# A minibinder against an Actinomycetes VOC family protein

The starting design was a 90-residue minibinder that laid strands and a helix against a VOC family protein from Actinomycetes.

Target sequence: MTDTATDAYSSFSVFDLEQTRTFYHEVLGLKVEDRNGMLTIHLPGGASTVAYASRNHQPARFTILNIVVPDLPSTVSDLARRGLEFERYEGTPAQTDSDGIYRANGPWFAWFTDPSGNVLALCERDLRTTDNN

Starting design: GIIMKARKTEKFLRVKMTMKTKKGEVYRATFLFGKKGKTKKELKKMRKQLKKMAKNLKRLIKRLNGEDDDDDEEDEEDLKTIDKIVKLAQ

Predicted structure:
């Protein structure tokens, strides 16, 4: 398959494209384009993902997107001031500190949901790379 | 029923809709609306968006509870709450 494939990209469902565009563009600061009745969301690092509307959307209760940020506490504080509510997960192994940041094991994370209830994460470093420090 | 809460933040009016399945699973949708004054047309659009999402969340909960996913029901309490939230955006 990989010898004949020409590209790959991820996708996820949402309830409403307009609210999704507003959130990913205005709150998260990502470039969002309308294409073929769906949203193409351009990610840091050059990849893109696709959001599509579904009447039968079931919110993802797992992280659909990890966003790496250089200063996690500052980013969490800024987004919270803008009205974003970070998950506390009280009473679970993922319980975060009072500022909404999970620090129990490295690396650090903060979770939140998009307008359709899909879970996203901010991460202090790329989970896919080897930690050289 | 749906629990709807609205709060003004630094940049947005934040609206959160929360509903639970019979098993106690919590599902949530959060909307952010700009705080600048809105025209009558923009307020109608906001009301329509909130009504649509309430219907979507109810439909999701019915499916997760194993109930029929048939016609939408408009709940008078939900509509009253939505109207209060829209007034906050004026």
């Amino acid at each position: 398959m990989t010898d004949t494939a020409t590209d790959a990209y991820s996708s996820f469902s949402v309830f409403d494209l307009e609210q999704t565009r507003t959130f990913y563009h205005e709150v998260l600061g990502l470039k969002v384009e309308d294409r073929n009745g769906m949203l193409t969301i351009h990610l840091p690092g050059g990849a893109s993902t696709v959001a599509y509307a579904s009447r039968n959307h079931q919110p993802a209760r797992f992280t659909i997107l990890n966003i790496v940020v250089p200063d996690l506490p500052s980013t969490v504080s800024d987004l919270a001031r803008r009205g974003l509510e970070f998950e506390r997960y009280e009473g679970t192994p993922a319980q975060t500190d009072s500022d909404g940041i999970y620090r129990a094991n490295g690396p650090w994370f903060a979770w939140f949901t998009d307008p359709s209830g899909n879970v996203l994460a901010l991460c202090e470093r790329d989970l896919r790379t080897t930690d050289n420090n | 029923g749906i629990i709807m809460k609205a709060r003004k933040t630094e940049k947005f009016l934040r609206v959160k809709m929360t509903m639970k399945t019979k098993k106690g699973e919590v599902y949530r949708a959060t909307f952010l609306f700009g705080k600048k004054g809105k025209t009558k047309k923009e307020l109608k659009k906001m009301r329509k968006q909130l009504k649509k999402m309430a219907k979507n969340l109810k439909r999701l909960i019915k499916r997760l509870n194993g109930e029929d996913d048939d016609d939408d029901e408009e709940d008078e309490e939900d509509l009253k709450t939505i109207d209060k939230i829209v007034k906050l955006a004026q």

The binder's first helix ran past target Phe15, Asp16 and Glu18 and along the loop from Arg55 to Pro59. Its third strand reached target Gln19, Val27, Pro59, Arg61 and Glu87, while its second strand and the preceding loop met the stretch from Arg81 to Glu85.

All structures and changes in binding described here came from computer predictions, not laboratory measurements. Each round edited the parent sequence, meaning the best design up to that point, and was compared with it.

## The helix and the neighbouring strands

Round 1 tried M53Y, which was predicted to be harmful. Binder Met53 had rested against target Phe15, whereas the tyrosine lay against Asp16 and Gln19 and hydrogen-bonded to Asp16. The new polar contact apparently did not make up for taking a flexible, nonpolar side chain off the aromatic ring.

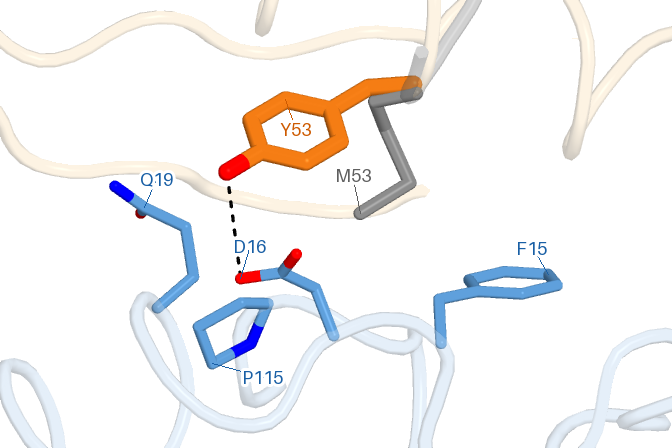
M53Y near target Phe15, Asp16, Gln19 and Pro115, with the old side chain in gray, the new one in orange and target residues in blue. Dashes in these pictures mark polar contacts in a single prediction; only those that persist from model to model count as bonds in the text.

K45T, in round 2, was predicted to be harmless. Binder Lys45 had formed a salt bridge with target Glu18, and the shorter threonine made no lasting contact. That charge pair seemed dispensable, but with no gain from the edit, the parent sequence stayed.

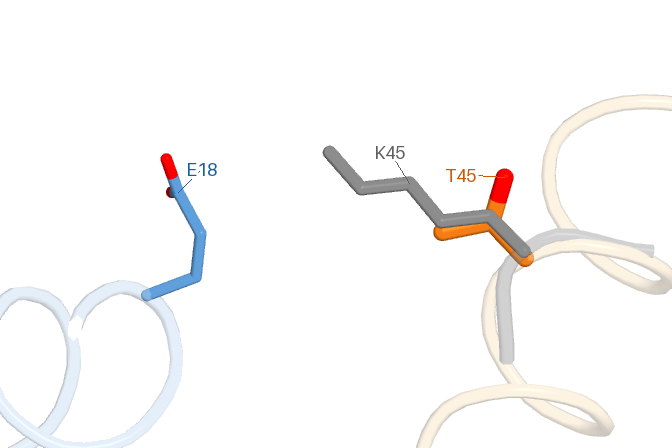
K45T beside target Glu18.

Round 3 combined E10W+Y27D+N56I and ranked worse. Binder Trp10 traded a salt bridge with target Arg81 for contact with Arg82, and Asp27 gave up the tyrosine's hold on target Pro59 and Arg61. Binder Ile56 still touched target Phe15, but hydrogen bonds to target Arg61 and Asn56 disappeared elsewhere. Losing the ring at position 27 was one plausible cause, though the edits could not be separated.

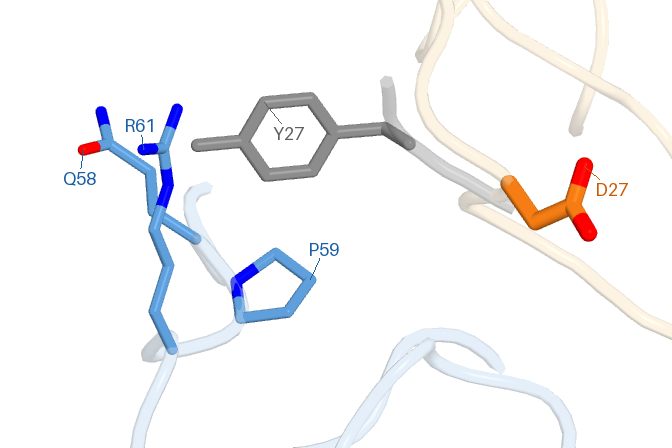
Y27D with target Gln58, Pro59 and Arg61.

In round 4, D69S left the ranking about where it was. Neither aspartate nor serine in this binder loop kept in contact with the target, so there was probably little to gain or lose.

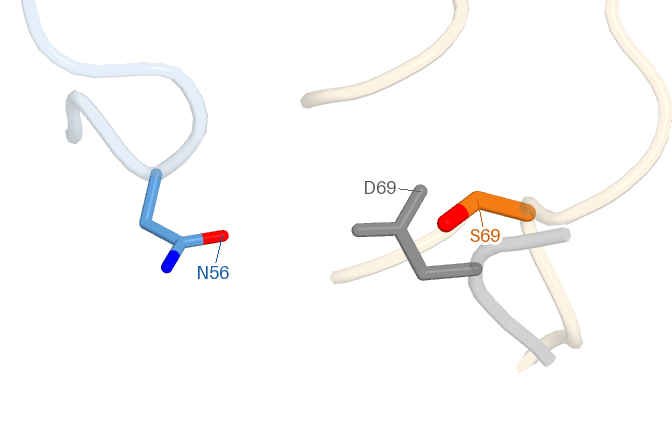
D69S with target Asn56.

T9A+V26L+R28Y, tested in round 5, was predicted to be harmless. Binder Ala9 only grazed the target loop where threonine had leaned on Gly83, and position 26 lost its backbone hydrogen bond to target Arg61. Tyr28 replaced a salt bridge to target Glu87 with a faint contact at Gly117. Binder Met53 also left target Phe15, while binder Arg63 gained a hydrogen bond to the backbone of target Arg55. None of the lost contacts appeared essential in this combination.

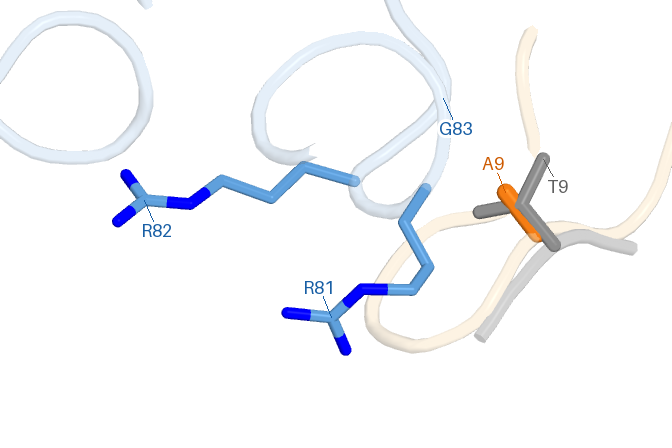
T9A with target Arg81, Arg82 and Gly83.

Round 6 brought Y27L+N56E+D69N, and the design ranked worse. Binder Leu27 kept target Pro59 but lost Arg61, Glu56 moved off target Phe15, and Asn69 stayed clear of the interface. New backbone hydrogen bonds to target Pro115 and Gln19 did not rescue the design. A glutamate may have been a poor fit near Phe15 and the acidic Asp16, but the smaller side chain at position 27 could also have been responsible.

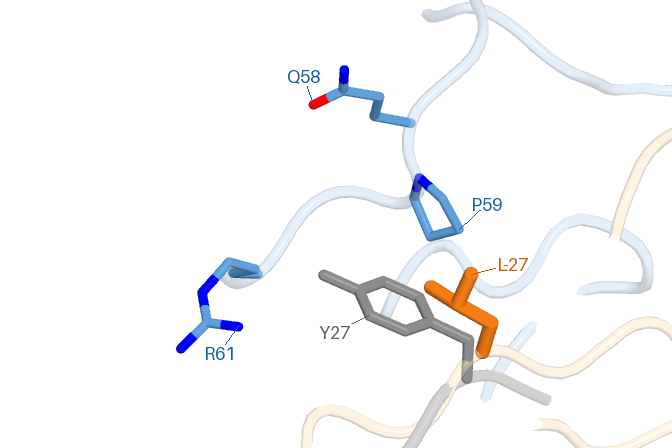
Y27L with target Gln58, Pro59 and Arg61.

For round 7, R14H+L32N+R59W ranked far worse. Binder His14 gained a hydrogen bond to the backbone of target Gly83, Asn32 still touched target Val27, and Trp59 stayed against target Arg55, losing both a hydrogen bond and a clash of like charges. Binder Met53 lost target Phe15. These contacts did not readily explain so large a drop, although setting a polar amide against valine may have contributed.

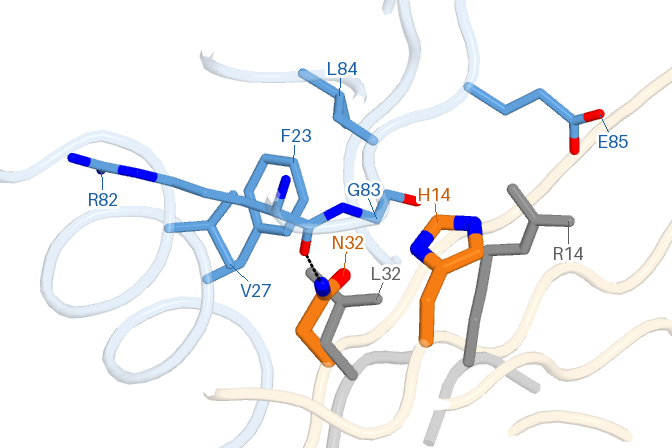
L32N and R14H with target Phe23, Val27 and Arg82 through Glu85.

The round 8 edit, K52Q, was predicted to be harmful. Binder Lys52 had paired with target Asp16, and the neutral glutamine found no stable partner. A new contact between binder Leu64 and target Gln58 did not compensate. Unlike the salt bridge at position 45, this one appeared to matter.

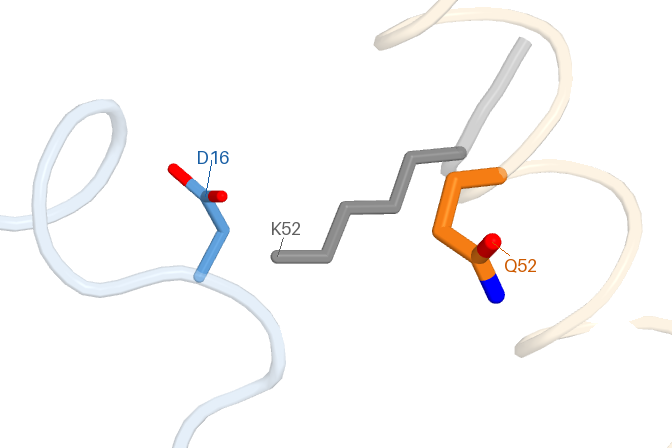
K52Q beside target Asp16.

## The strands facing target Val27 and Glu85

Round 9 tested L32Y, which was predicted to be helpful. Binder Leu32 had touched only target Val27; the tyrosine covered Phe23 as well, and its backbone hydrogen-bonded to target Gln19. Binder Phe12 gained contact with target Glu26, and binder Thr30 formed a backbone-to-backbone hydrogen bond with target Pro115. Similar hydrogen bonds had appeared in round 6, so fuller coverage of the nonpolar patch by the ring seemed the likelier reason for the gain. This design became the parent sequence.

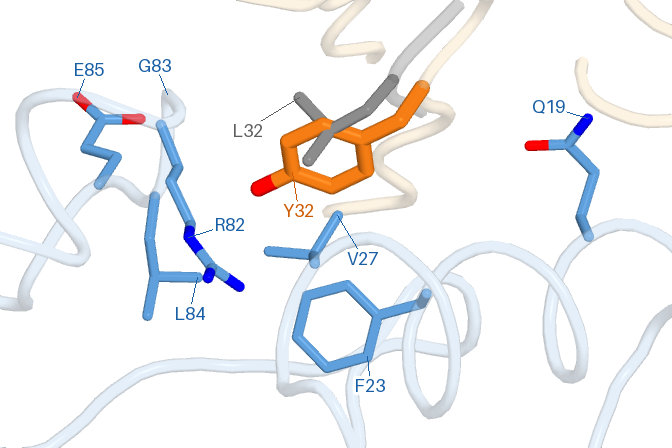
L32Y with target Gln19, Phe23, Val27 and Arg82 through Glu85.

With F12E+R14L+R28N in round 10, the ranking got worse. Binder Phe12 had lain against target Glu26 and Val27, while glutamate paired with Arg82 instead. Leu14 touched target Gly83 without the arginine's hydrogen bond, and Asn28 lost the salt bridge to target Glu87. The Thr30 hydrogen bond went too, although binder Arg7 picked up target Gly83 and Glu85. Uncovering Val27 may have cost more than the new charge pairs returned, but no edit was tested alone.

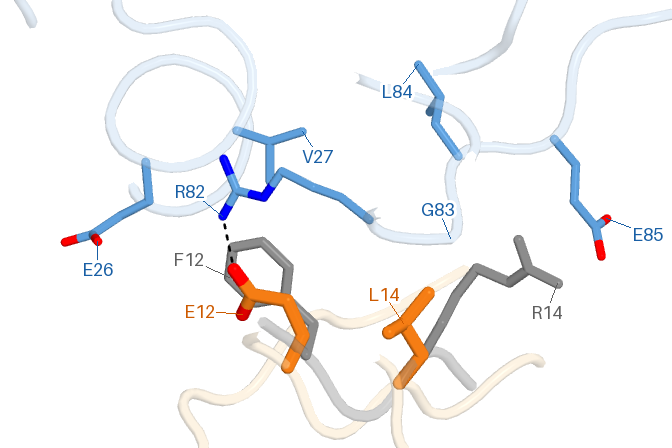
F12E and R14L with target Glu26, Val27 and Arg82 through Glu85.

## Around the target loop from Arg55 to Arg61

R63K made little difference to the ranking in round 11. Binder Arg63 had hydrogen-bonded to the backbone of target Asn56 and His57, whereas lysine merely brushed the loop. Those bonds evidently added little to predicted binding.

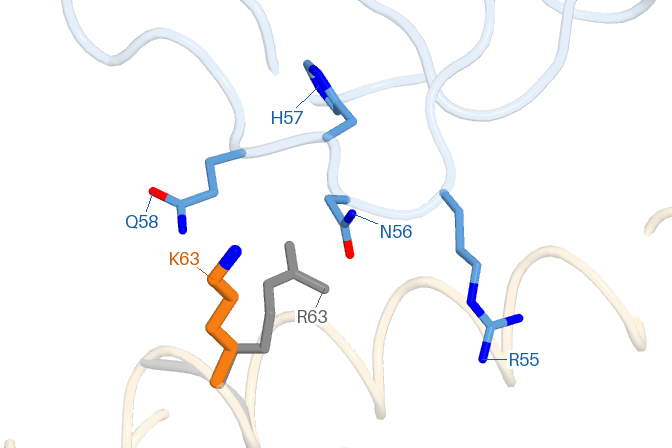
R63K with target Arg55, Asn56, His57 and Gln58.

Round 12, V26T, was predicted to be harmless. The backbone hydrogen bond from binder position 26 to target Arg61 disappeared, and threonine made no regular contact in its place. As in round 5, the design tolerated losing this bond.

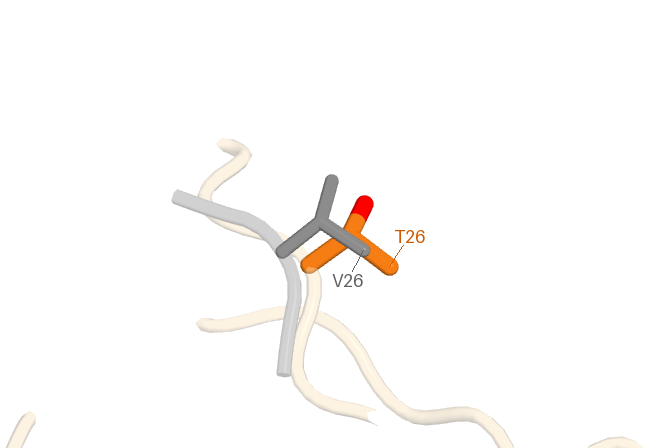
V26T, with no target residue close enough to be drawn.

Y27W followed in round 13 and ranked about level with the parent sequence. The tryptophan kept the tyrosine's contacts with target Pro59 and Arg61 and added Gln58. Binder Tyr32 reached target Leu84, while Thr30 lost its hydrogen bond. Either ring seemed adequate over the proline, and the extra bulk brought no net benefit.

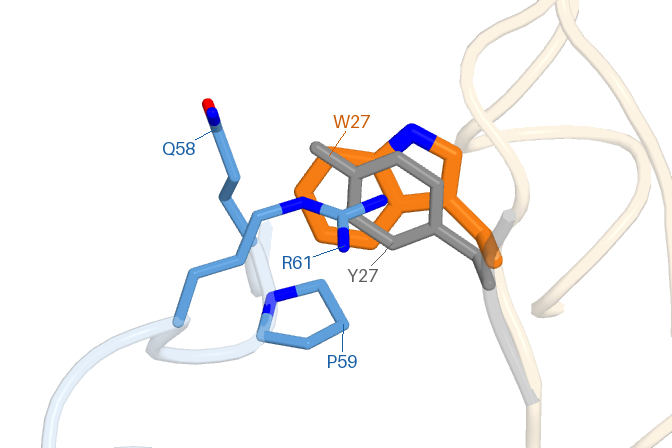
Y27W with target Gln58, Pro59 and Arg61.

In round 14, K16D+K52R+R63F was predicted to be harmless. Binder Asp16 turned a salt bridge with target Glu85 into a like-charge encounter, but binder Arg7 paired with that glutamate and may have compensated. Binder Arg52 preserved the salt bridge to target Asp16, consistent with a preference for positive charge there. Phe63 exchanged the arginine's hydrogen bonds for contact with target Gln58.

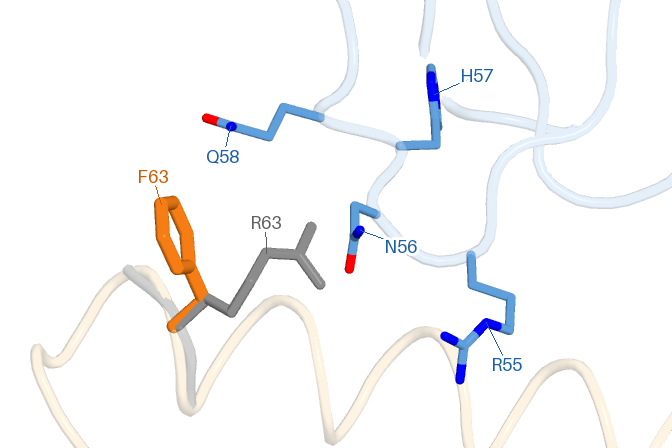
R63F with target Arg55, Asn56, His57 and Gln58.

## The third strand near target Gln19 and Pro115

Round 15 introduced R7K+K20A+F31L, which ranked far better. Binder positions 7 and 20 had no persistent target contact before or after. Phe31 had touched target Gln19 and Pro115, and leucine kept only Gln19. Elsewhere, binder Ala29 met target Phe15, Met53 reached target Gln19, and binder Asn56 hydrogen-bonded to the backbone of Phe15. The smaller side chain at position 31 may have let strand and helix settle closer, though its effect was not isolated. All three edits entered the parent sequence.

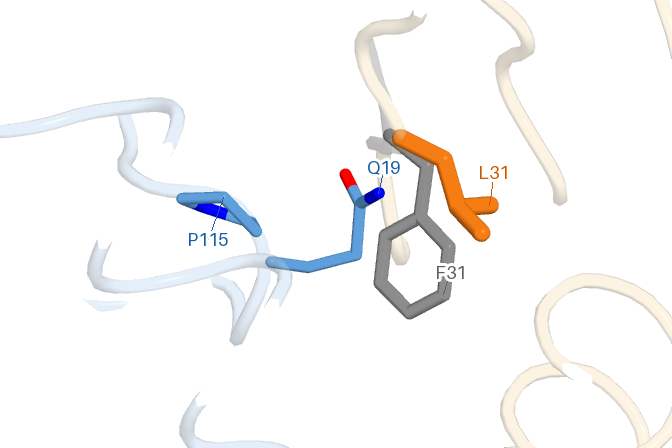
F31L with target Gln19 and Pro115.

K11R+R28T+F33G was predicted to be harmful in round 16. Binder Arg11 no longer sat near the like-charged target Arg82, Thr28 lost the salt bridge to target Glu87, and Gly33 gave up a light touch on target Gln19. Binder Thr9 and Glu10 also lost backbone hydrogen bonds at target Arg82 and Arg81. Since round 5 had tolerated losing the Glu87 bridge, the loosened loop or a strand destabilized by glycine could also have explained the drop.

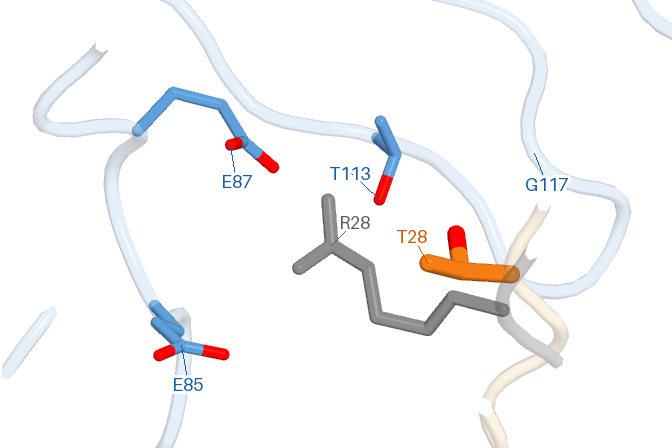
R28T with target Glu85, Glu87, Thr113 and Gly117.

Round 17 tried A29V, with essentially no change in rank. Valine touched target Phe15 just as alanine had. Binder Asn56 lost its hydrogen bond to Phe15 and binder Arg14 its salt bridge to target Glu85, while the repulsive pairing of binder Lys11 and target Arg82 disappeared. Either small nonpolar side chain seemed to fit.

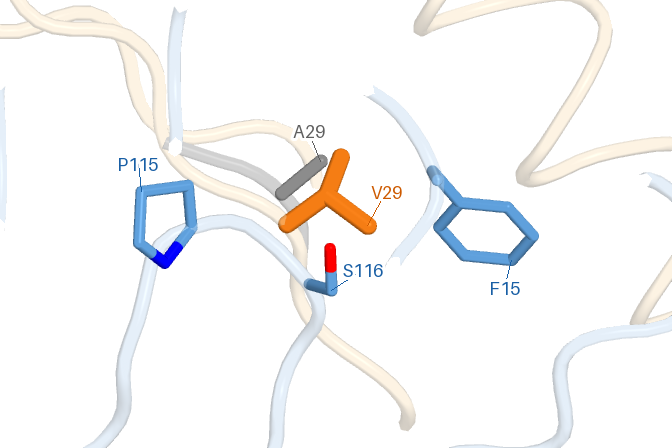
A29V with target Phe15, Pro115 and Ser116.

L31M, in round 18, was predicted to be harmless. Methionine lay against target Gln19 as leucine had, suggesting that the site accepted either medium-sized nonpolar side chain. The parent sequence was kept.

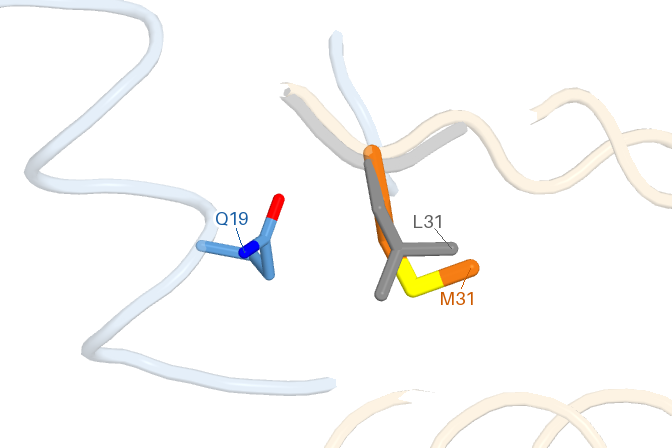
L31M beside target Gln19.

## The whole interface

The best design came from round 15 and carried R7K+K20A+F31L+L32Y. It ranked far better than the starting design, and its interface was predicted with confidence.

Final design: GIIMKAKKTEKFLRVKMTMATKKGEVYRATLYFGKKGKTKKELKKMRKQLKKMAKNLKRLIKRLNGEDDDDDEEDEEDLKTIDKIVKLAQ

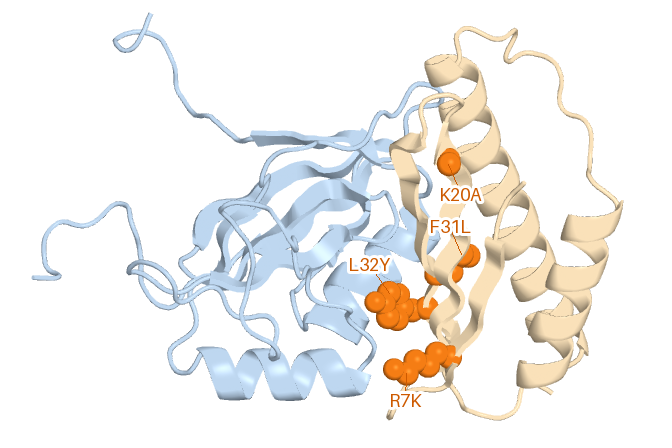
The final complex, with the target in pale blue, the binder in pale orange and side chains that differ from the start as orange spheres.

The predictions favored covering the target's nonpolar patches. Target Phe23 and Val27 were best served by tyrosine at binder position 32, with Phe12 alongside. Target Phe15 was surrounded by binder Ala29, Met53, Asn56 and Leu60; position 29 also accepted valine, and position 53 did better with methionine than tyrosine. Leucine or methionine suited binder position 31 against target Gln19, and tyrosine or tryptophan suited position 27 over target Pro59.

Among charged contacts, the predictions most clearly favored a positive side chain at binder position 52, facing target Asp16. Binder Glu10, Arg14, Lys16 and Arg28 also formed salt bridges, but were changed only in combinations. The side chains at binder positions 26, 45, 63 and 69 tolerated substitution.

The predictions argued against neutralizing position 52 or putting tyrosine at 53. Less certainly, because the edits came in groups, they disfavored replacing the rings at 12 and 27 with non-aromatic side chains, or placing a small polar residue at 32, glycine at 33 or glutamate at 56.